The surface that this nanobody covered was made of one face of a helix, a neighbouring strand and the loops around them, with hydrophobic side chains lying among charged ones. It belonged to the UPF0102 protein IW254_000849 from Corynebacterium, possibly to just one domain of it. Every structure and binding effect here came from computation, not from measurement.

The target sequence was: MSTHTADLGVTGERIARQFYEDGGFKLIDANYRSKAGEIDLIVGSDPGSGPANVVFVEVKTRRGRGFGTVESVSHRKMARMRKVAAEWLRGKPLVDVRFDVVEVLIRDHDDHAQLRVFQGVDDGSC

The starting nanobody was: QVQLVESGGALVQPGGSLRLSCAASGFSISRNTMRWYRQAPGKEREWVAGMITFINYKSYEDSVKGRFTISRDDARNTVYLQMNSLKPEDTAVYYCNVNLGRSYWGQGTQVTVSS

A model of the two together, with the target as the first chain:
């Protein structure tokens, strides 16, 4: 898989989307934008009974040999994500909600992809 | 173990007010969606109000908008339903709910609105 800087983000989001689809989620929206900001992926699952589950996903993509030090999502970024999610929810049935961060590492030499997933992140802790 | 305990149900006259409480244990309300349902005799349980606590997002069934307010106290791990301008049609057993891999329910609290 060939990646340039611009293509790297697209590649990372595609890989992250596939991870959720393999886990039984469906894509609801990608690159959702509002005045408050944007969310990279919105995915959902239907538990069969009761309310649906919706996951708001931040995707971070990088190229290199390893993941390096885990960077927490800042309080400011989390606050923006919460506002965007609230805007997306307006007028929709009430669902169960989670925020995830997915790190996608594309290795330098073989273009192999690795994921590090942080589920249920809160106000920036990872 | 997950537990929800509703309280505050009473007999009130039409136009009156009540505040229901849902005390939670075994999990944090501050990281979850908390919901109120009600069930009148002979009817199916119906959703009334809910809150995604960690984004402070509140949603209400149309017939209770403007009359009911959901709120929370994170320190007490408790969710509230303030019910104003009560009508006979609000008579029901009120239940608190959370989904944590499965649905958890309290035993309910009876609200009766009658003259």
């Amino acid at each position: 898989m060939s990646t340039h800087t611009a293509d790297l983000g697209v590649t990372g989001e595609r890989i992250a989307r596939q991870f959720y689809e393999d886990g039984g989620f469906k894509l609801i929206d990608a690159n959702y934008r509002s005045k408050a900001g944007e969310i990279d992926l919105i995915v959902g699952s239907d538990p069969g009974s009761g309310p649906a589950n919706v996951v708001f996903v931040e995707v971070k993509t990088r190229r290199g040999r390893g993941f390096g030090t885990v960077e927490s999502v800042s309080h400011r970024k989390m606050a923006r994500m919460r506002k965007v999610a609230a805007e997306w929810l307006r007028g929709k049935p009430l669902v169960d909600v989670r925020f995830d961060v997915v790190e996608v590492l594309i290795r330098d030499h073989d273009d192999h992809a690795q994921l590090r997933v942080f589920q249920g992140v809160d106000d920036g802790s990872c | 173990q997950v537990q929800l305990v509703e309280s505050g149900g009473a007999l009130v006259q039409p136009g009156g007010s009540l505040r229901l409480s849902c005390a939670a244990s075994g999990f944090s309300i501050s990281r979850n969606t908390m919901r109120w349902y009600r069930q009148a005799p002979g009817k199916e349980r119906e959703w009334v109000a809910g809150m995604i606590t960690f984004i402070n997002y509140k949603s209400y069934e149309d017939s209770v908008k403007g009359r009911f307010t959901i709120s929370r106290d994170d320190a007490r791990n408790t969710v509230y339903l303030q019910m104003n301008s009560l009508k006979p049609e609000d008579t029901a057993v009120y239940y608190c709910n959370v989904n944590l891999g499965r649905s958890y329910w309290g035993q309910g609290t009876q609200v009766t609105v009658s003259s």

Residues were numbered sequentially along each chain, not by an antibody scheme. Each step was made on the best design so far, the working design, and judged against it.

We began with Arg31→Asn and Asn32→Lys in CDR1, which were predicted to hurt binding. Arg31 had formed a salt bridge with the target's Asp122. Asn31 merely rested against that residue, and Lys32 found no steady partner. The pose shifted too, but the lost charge pair was a plausible cost. We kept the starting design.

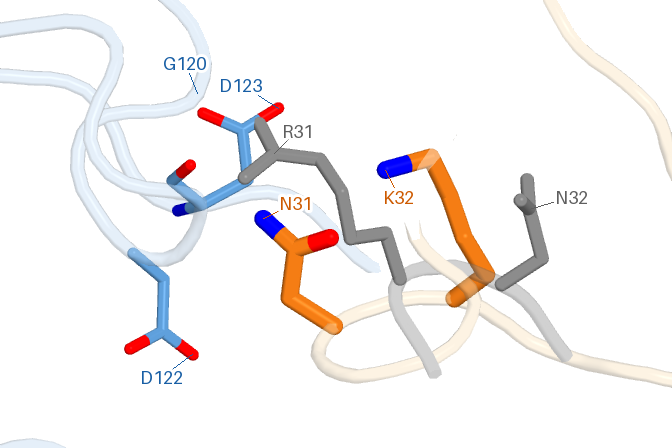
Arg31→Asn and Asn32→Lys, with old side chains in gray, new ones in orange, and the target's Gly120, Asp122 and Asp123 in blue. Each close-up shows one of several predicted models, with close polar atoms joined by dashes; the text follows the consensus of the predictions, so the two can differ.

Under Arg31→Asn and Asn32→Lys together with Tyr57→Lys in CDR2, predicted binding improved. Tyr57 had lain across the target's Ala86, Leu89, Arg90 and Leu94, whereas Lys57 hydrogen-bonded to the backbone of target Lys92 and touched Pro93 beside it. In the shifted pose, Asn31 reached the target's Phe99 and Val121 backbone, and Lys32 took over the salt bridge to Asp122. Only Tyr57→Lys separated this variant from the previous one, so it made the difference in this background, perhaps by letting CDR1 settle differently. All three mutations were carried forward.

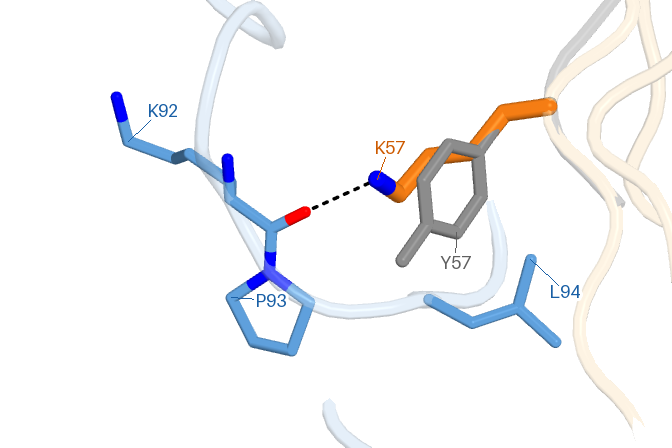
Tyr57→Lys near the target's Lys92, Pro93 and Leu94, with the old binder laid onto the new pose.

Binding-wise, the variant with Ile55→Ala and Leu100→Ile was modelled as improved. Ile55 had touched the target's Ala86 and Leu89, and alanine kept only Ala86. In CDR3, position 100 gave up a backbone hydrogen bond to target Arg98. Meanwhile the binder's Asn31 gained a hydrogen bond to target Arg82 and contact with Met78, which may have outweighed those losses. Neither mutation could be credited alone, and both were kept.

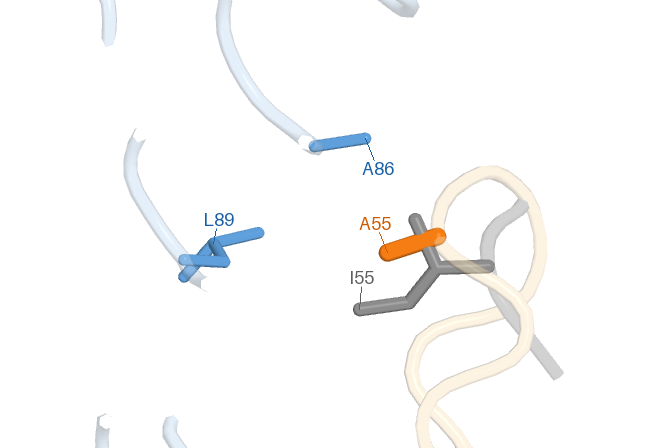
Ile55→Ala beside the target's Ala86 and Leu89.

The next step combined Lys32→Ile, Phe54→Glu and Ala55→Phe, and the expected outcome was a far looser binder. No reliable complex emerged. Lys32 had paired with the target's Asp122, while Phe54 had nestled among its Arg82, Ala85, Ala86, Leu89, Val97 and Phe99. A carboxylate in that largely hydrophobic patch was one likely problem, and the set was dropped.

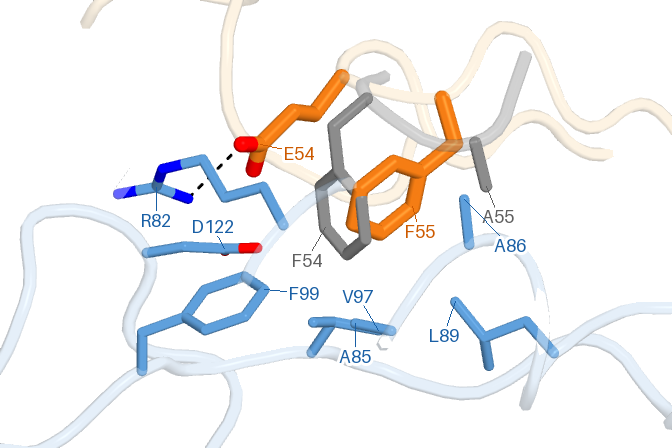
Phe54→Glu and Ala55→Phe, with target residues including Ala86, Leu89 and Phe99.

Then came Thr53→Ile in CDR2, which was predicted to help binding. Neither side chain touched the target steadily, and the binder's Ser28 and Asn31 lost contacts with target Asp122 and Met78, respectively. The contacts did not explain the gain. Ile53 joined the working design.

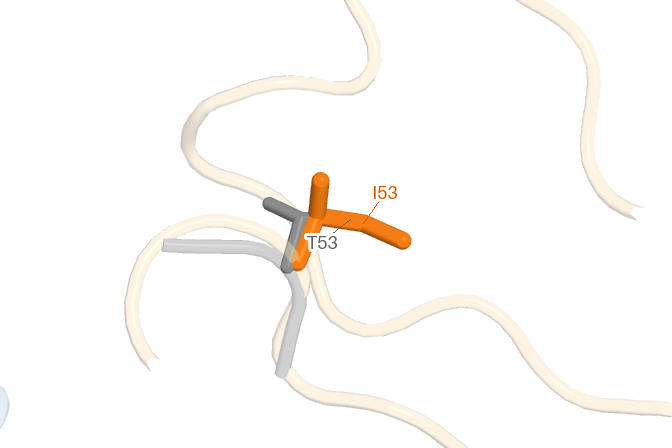
Thr53→Ile, with no target residue close enough to be drawn.

Computed binding under Phe54→Leu was impaired. Leucine still touched the target's Arg82, Ala86 and Phe99 but no longer reached Ala85, Leu89 or Val97. The binder's Asn31 also let go of target Phe99 and Val121. The smaller side chain seemed to underfill the space between helix and strand, so phenylalanine stayed.

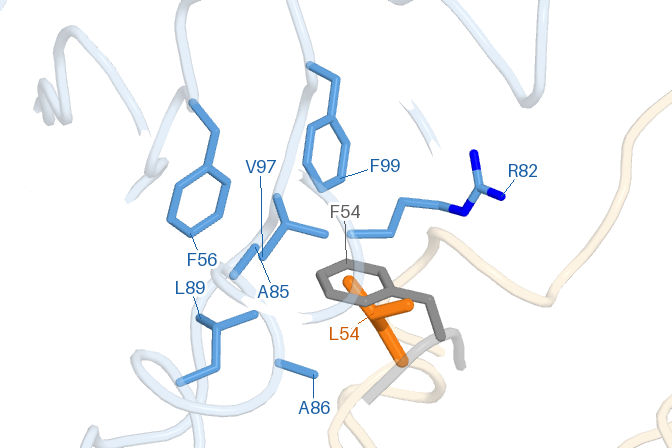
Phe54→Leu among target residues including Arg82, Ala86, Leu89, Val97 and Phe99.

As for the Phe54→Trp variant, its modelled binding was greatly impaired. Tryptophan touched the same target residues as phenylalanine, yet the binder's Asn31 lost its hydrogen bonds to target Arg82 and Val121, along with its contact with Phe99. The larger ring may have fitted only at the expense of CDR1, and it was not kept.

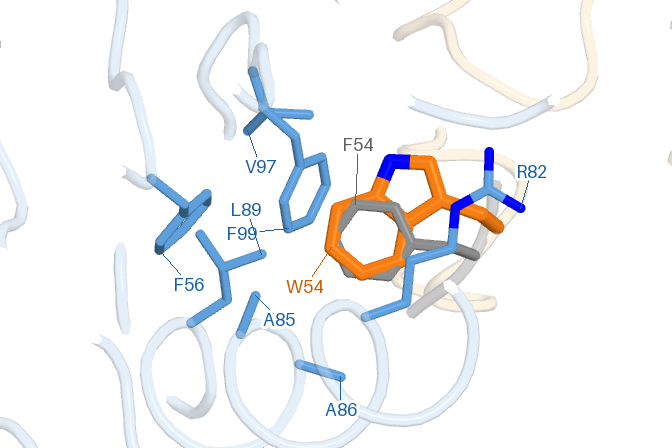
Phe54→Trp among target residues including Arg82, Ala85, Leu89, Val97 and Phe99.

With Ser28→Lys and Ser30→Pro, the binder was predicted to be on par with the working design. Position 28 only grazed the target's Asp122, and as lysine Asp123 too, while position 30 brushed target Arg82 either way. Both seemed too peripheral to matter much, even with opposite charges nearby. The serines stayed.

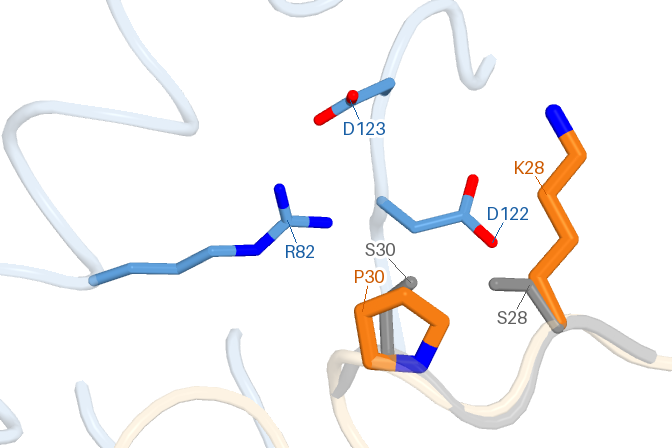
Ser28→Lys and Ser30→Pro near the target's Arg82, Asp122 and Asp123.

That brought us to Thr33→Arg with Ala55→Met, which hurt predicted binding badly. The nanobody could not be placed with confidence. Thr33 had sat against the target's Leu94 and Val95, hydrogen-bonding to the Val95 backbone, and Ala55 against target Ala86. Long side chains probably crowded one or both spots, and neither was adopted.

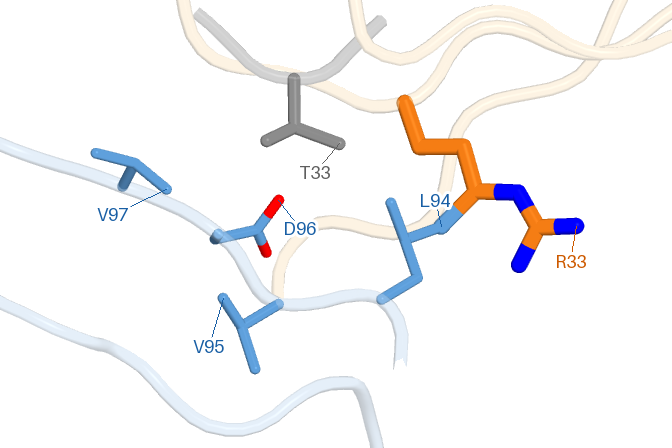
Thr33→Arg beside the target's Leu94, Val95, Asp96 and Val97.

Under Gly50→Phe with Phe54→Trp, computed binding was severely impaired, and there was no trustworthy pose to inspect. Gly50 had only just reached the target's Leu94, and Phe54 had filled the hydrophobic patch. Because tryptophan alone had already done badly, the effect of a ring at position 50 remained unclear. Both were discarded.

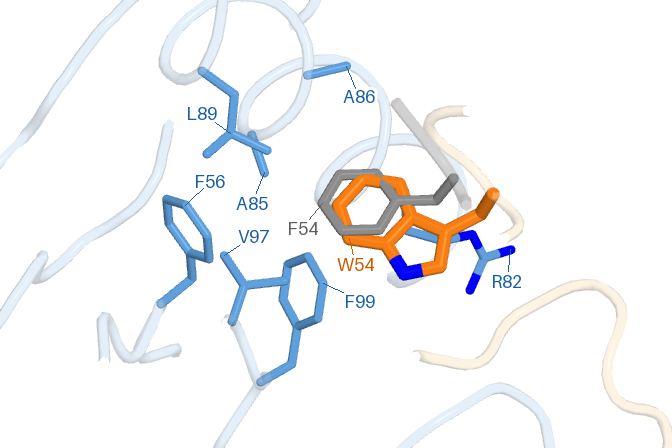
Phe54→Trp, with target residues including Phe56, Ala86, Leu89 and Phe99.

In terms of binding, the Ala55→Leu variant was predicted to be impaired. Leucine added the target's Leu89 to the existing Ala86 contact, but the binder's Ile52 and Phe54 both lost Leu89, and Phe54 also lost target Val97. It apparently competed with its own neighbours, and renewed CDR1 contacts with target Asp122 did not compensate. Alanine remained.

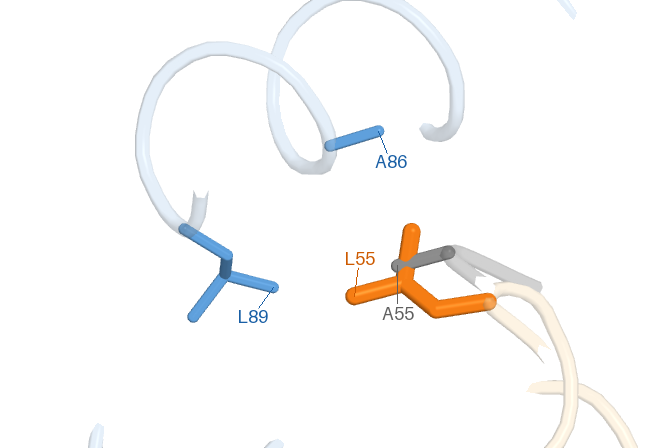
Ala55→Leu beside the target's Ala86 and Leu89.

For Ser28→Tyr, Asn31→Phe and Phe54→Lys, the computed outcome was a much looser binder, with no dependable binding mode. Ser28 had been marginal, but the other mutations removed Asn31's hydrogen-bonding amide and put a charge where Phe54 had met hydrophobic target side chains. Either could have been costly, and the working design stood.

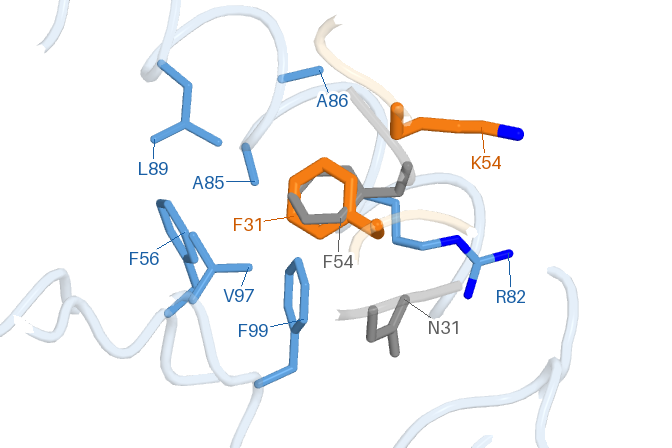
Asn31→Phe and Phe54→Lys, with target residues including Arg82, Val97 and Phe99.

Next were Ala55→Phe and Lys57→Arg, which were expected to hurt binding greatly. The modelled complex was too uncertain to read. Ala55 had faced the target's Ala86, and Lys57 had hydrogen-bonded to the target backbone at Leu89 and Lys92. Crowding at position 55 would fit the leucine result, though arginine could not be cleared. Neither was kept.

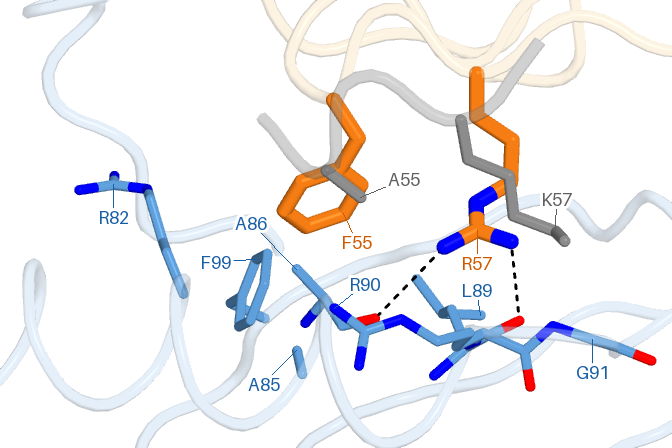
Lys57→Arg and Ala55→Phe, with target residues including Ala86, Leu89, Arg90 and Gly91.

Predicted binding under Asn31→Tyr, Gly50→Asn and Ile52→Tyr fell sharply, and no convincing arrangement was found. Asn31 had bonded to the target's Arg82 and Val121, Gly50 had skimmed its Leu94, and Ile52 had lain against its Leu89, Leu94 and Val97. Each mutation added bulk, perhaps more than the interface could hold, and all were set aside.

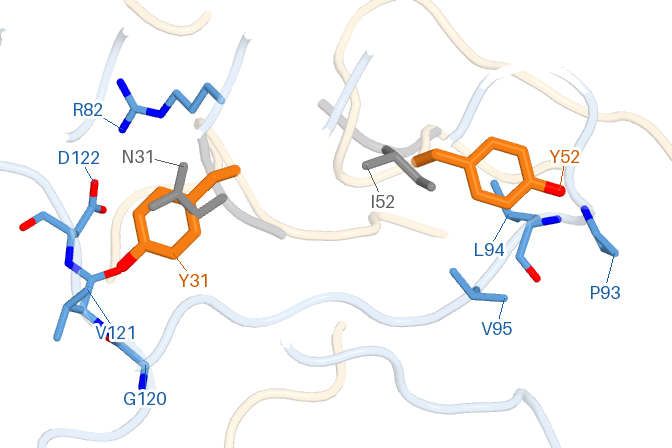
Asn31→Tyr and Ile52→Tyr laid onto the earlier design's pose, near target residues including Arg82, Leu94 and Val121.

Binding-wise, the Asn99→Tyr variant in CDR3 was modelled as essentially unchanged. Asparagine had both touched and hydrogen-bonded to the target's Asp96, while tyrosine only touched it. That bond therefore looked dispensable, or replaceable by packing. The working design kept asparagine.

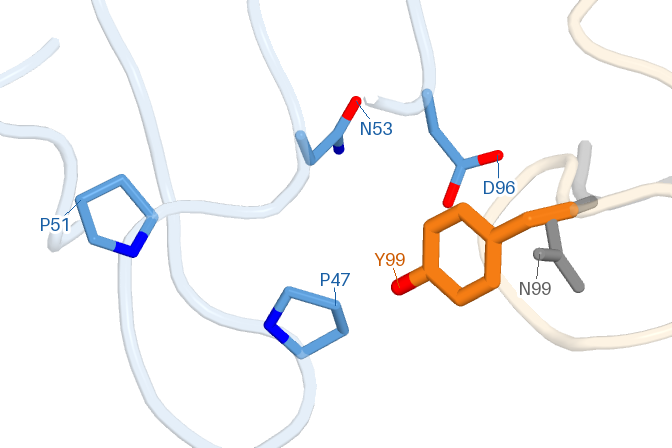
Asn99→Tyr near the target's Pro47, Pro51, Asn53 and Asp96.

With Asn31→Lys and Lys57→Tyr, the prediction was a far looser binder. Lys31 lost asparagine's hydrogen bonds and brought a positive charge close to the target's Arg82. Tyr57 kept the backbone bond to target Lys92 but lost the one to Leu89, leaning on Leu94 instead. Repulsion was a plausible cause, although the return to tyrosine may have contributed. Both were dropped.

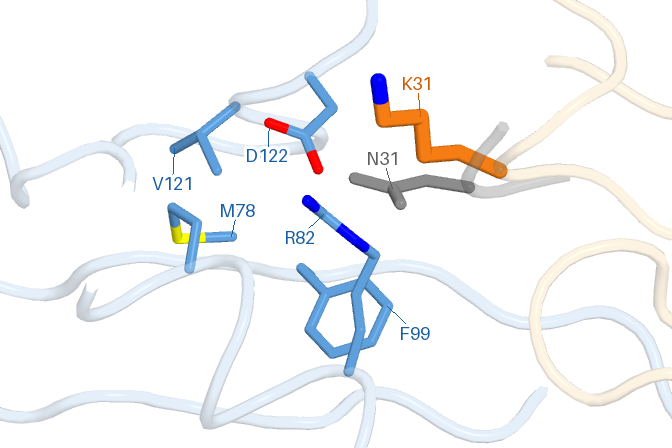
Asn31→Lys among the target's Met78, Arg82, Phe99, Val121 and Asp122.

The best design overall thus carried Arg31→Asn, Asn32→Lys, Thr53→Ile, Ile55→Ala, Tyr57→Lys and Leu100→Ile. It was predicted to bind far better than the starting nanobody, through a confidently modelled interface.

Its sequence was: QVQLVESGGALVQPGGSLRLSCAASGFSISNKTMRWYRQAPGKEREWVAGMIIFANKKSYEDSVKGRFTISRDDARNTVYLQMNSLKPEDTAVYYCNVNIGRSYWGQGTQVTVSS

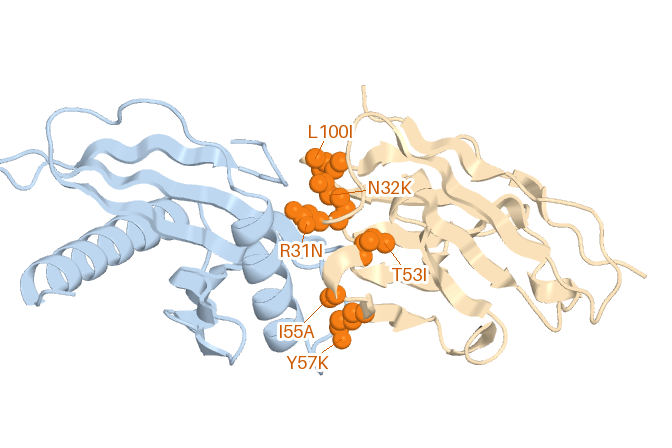
The whole final complex, with the target in pale blue, the binder in pale orange and the side chains that differ from the start as orange spheres.

So what did this target want? The predictions favored a hydrophobic centre in CDR2, with Phe54 spanning the target's helix and strand and Ile52 against its Leu89, Leu94 and Val97. Around that centre they favored polar side chains able to reach the target's backbone: Asn31 to Val121, Thr33 to Val95, and Lys57 to Leu89 and Lys92. The binder's Arg35 paired with target Asp96, and its Trp47 and Ser59 rested on target Leu94, though none of these was varied. Small alanine suited binder position 55, and isoleucine suited 53 without any steady contact, while positions 28, 30 and 99 tolerated some change.

The predictions argued against leucine or tryptophan at binder position 54 and against extra bulk at 55. Less directly, since these came only in combinations, they disfavored a charge at 54, lysine or a ring at 31, and larger residues at 33, 50 and 52. A new contact was not enough when it came at the expense of those made by Phe54 or Asn31.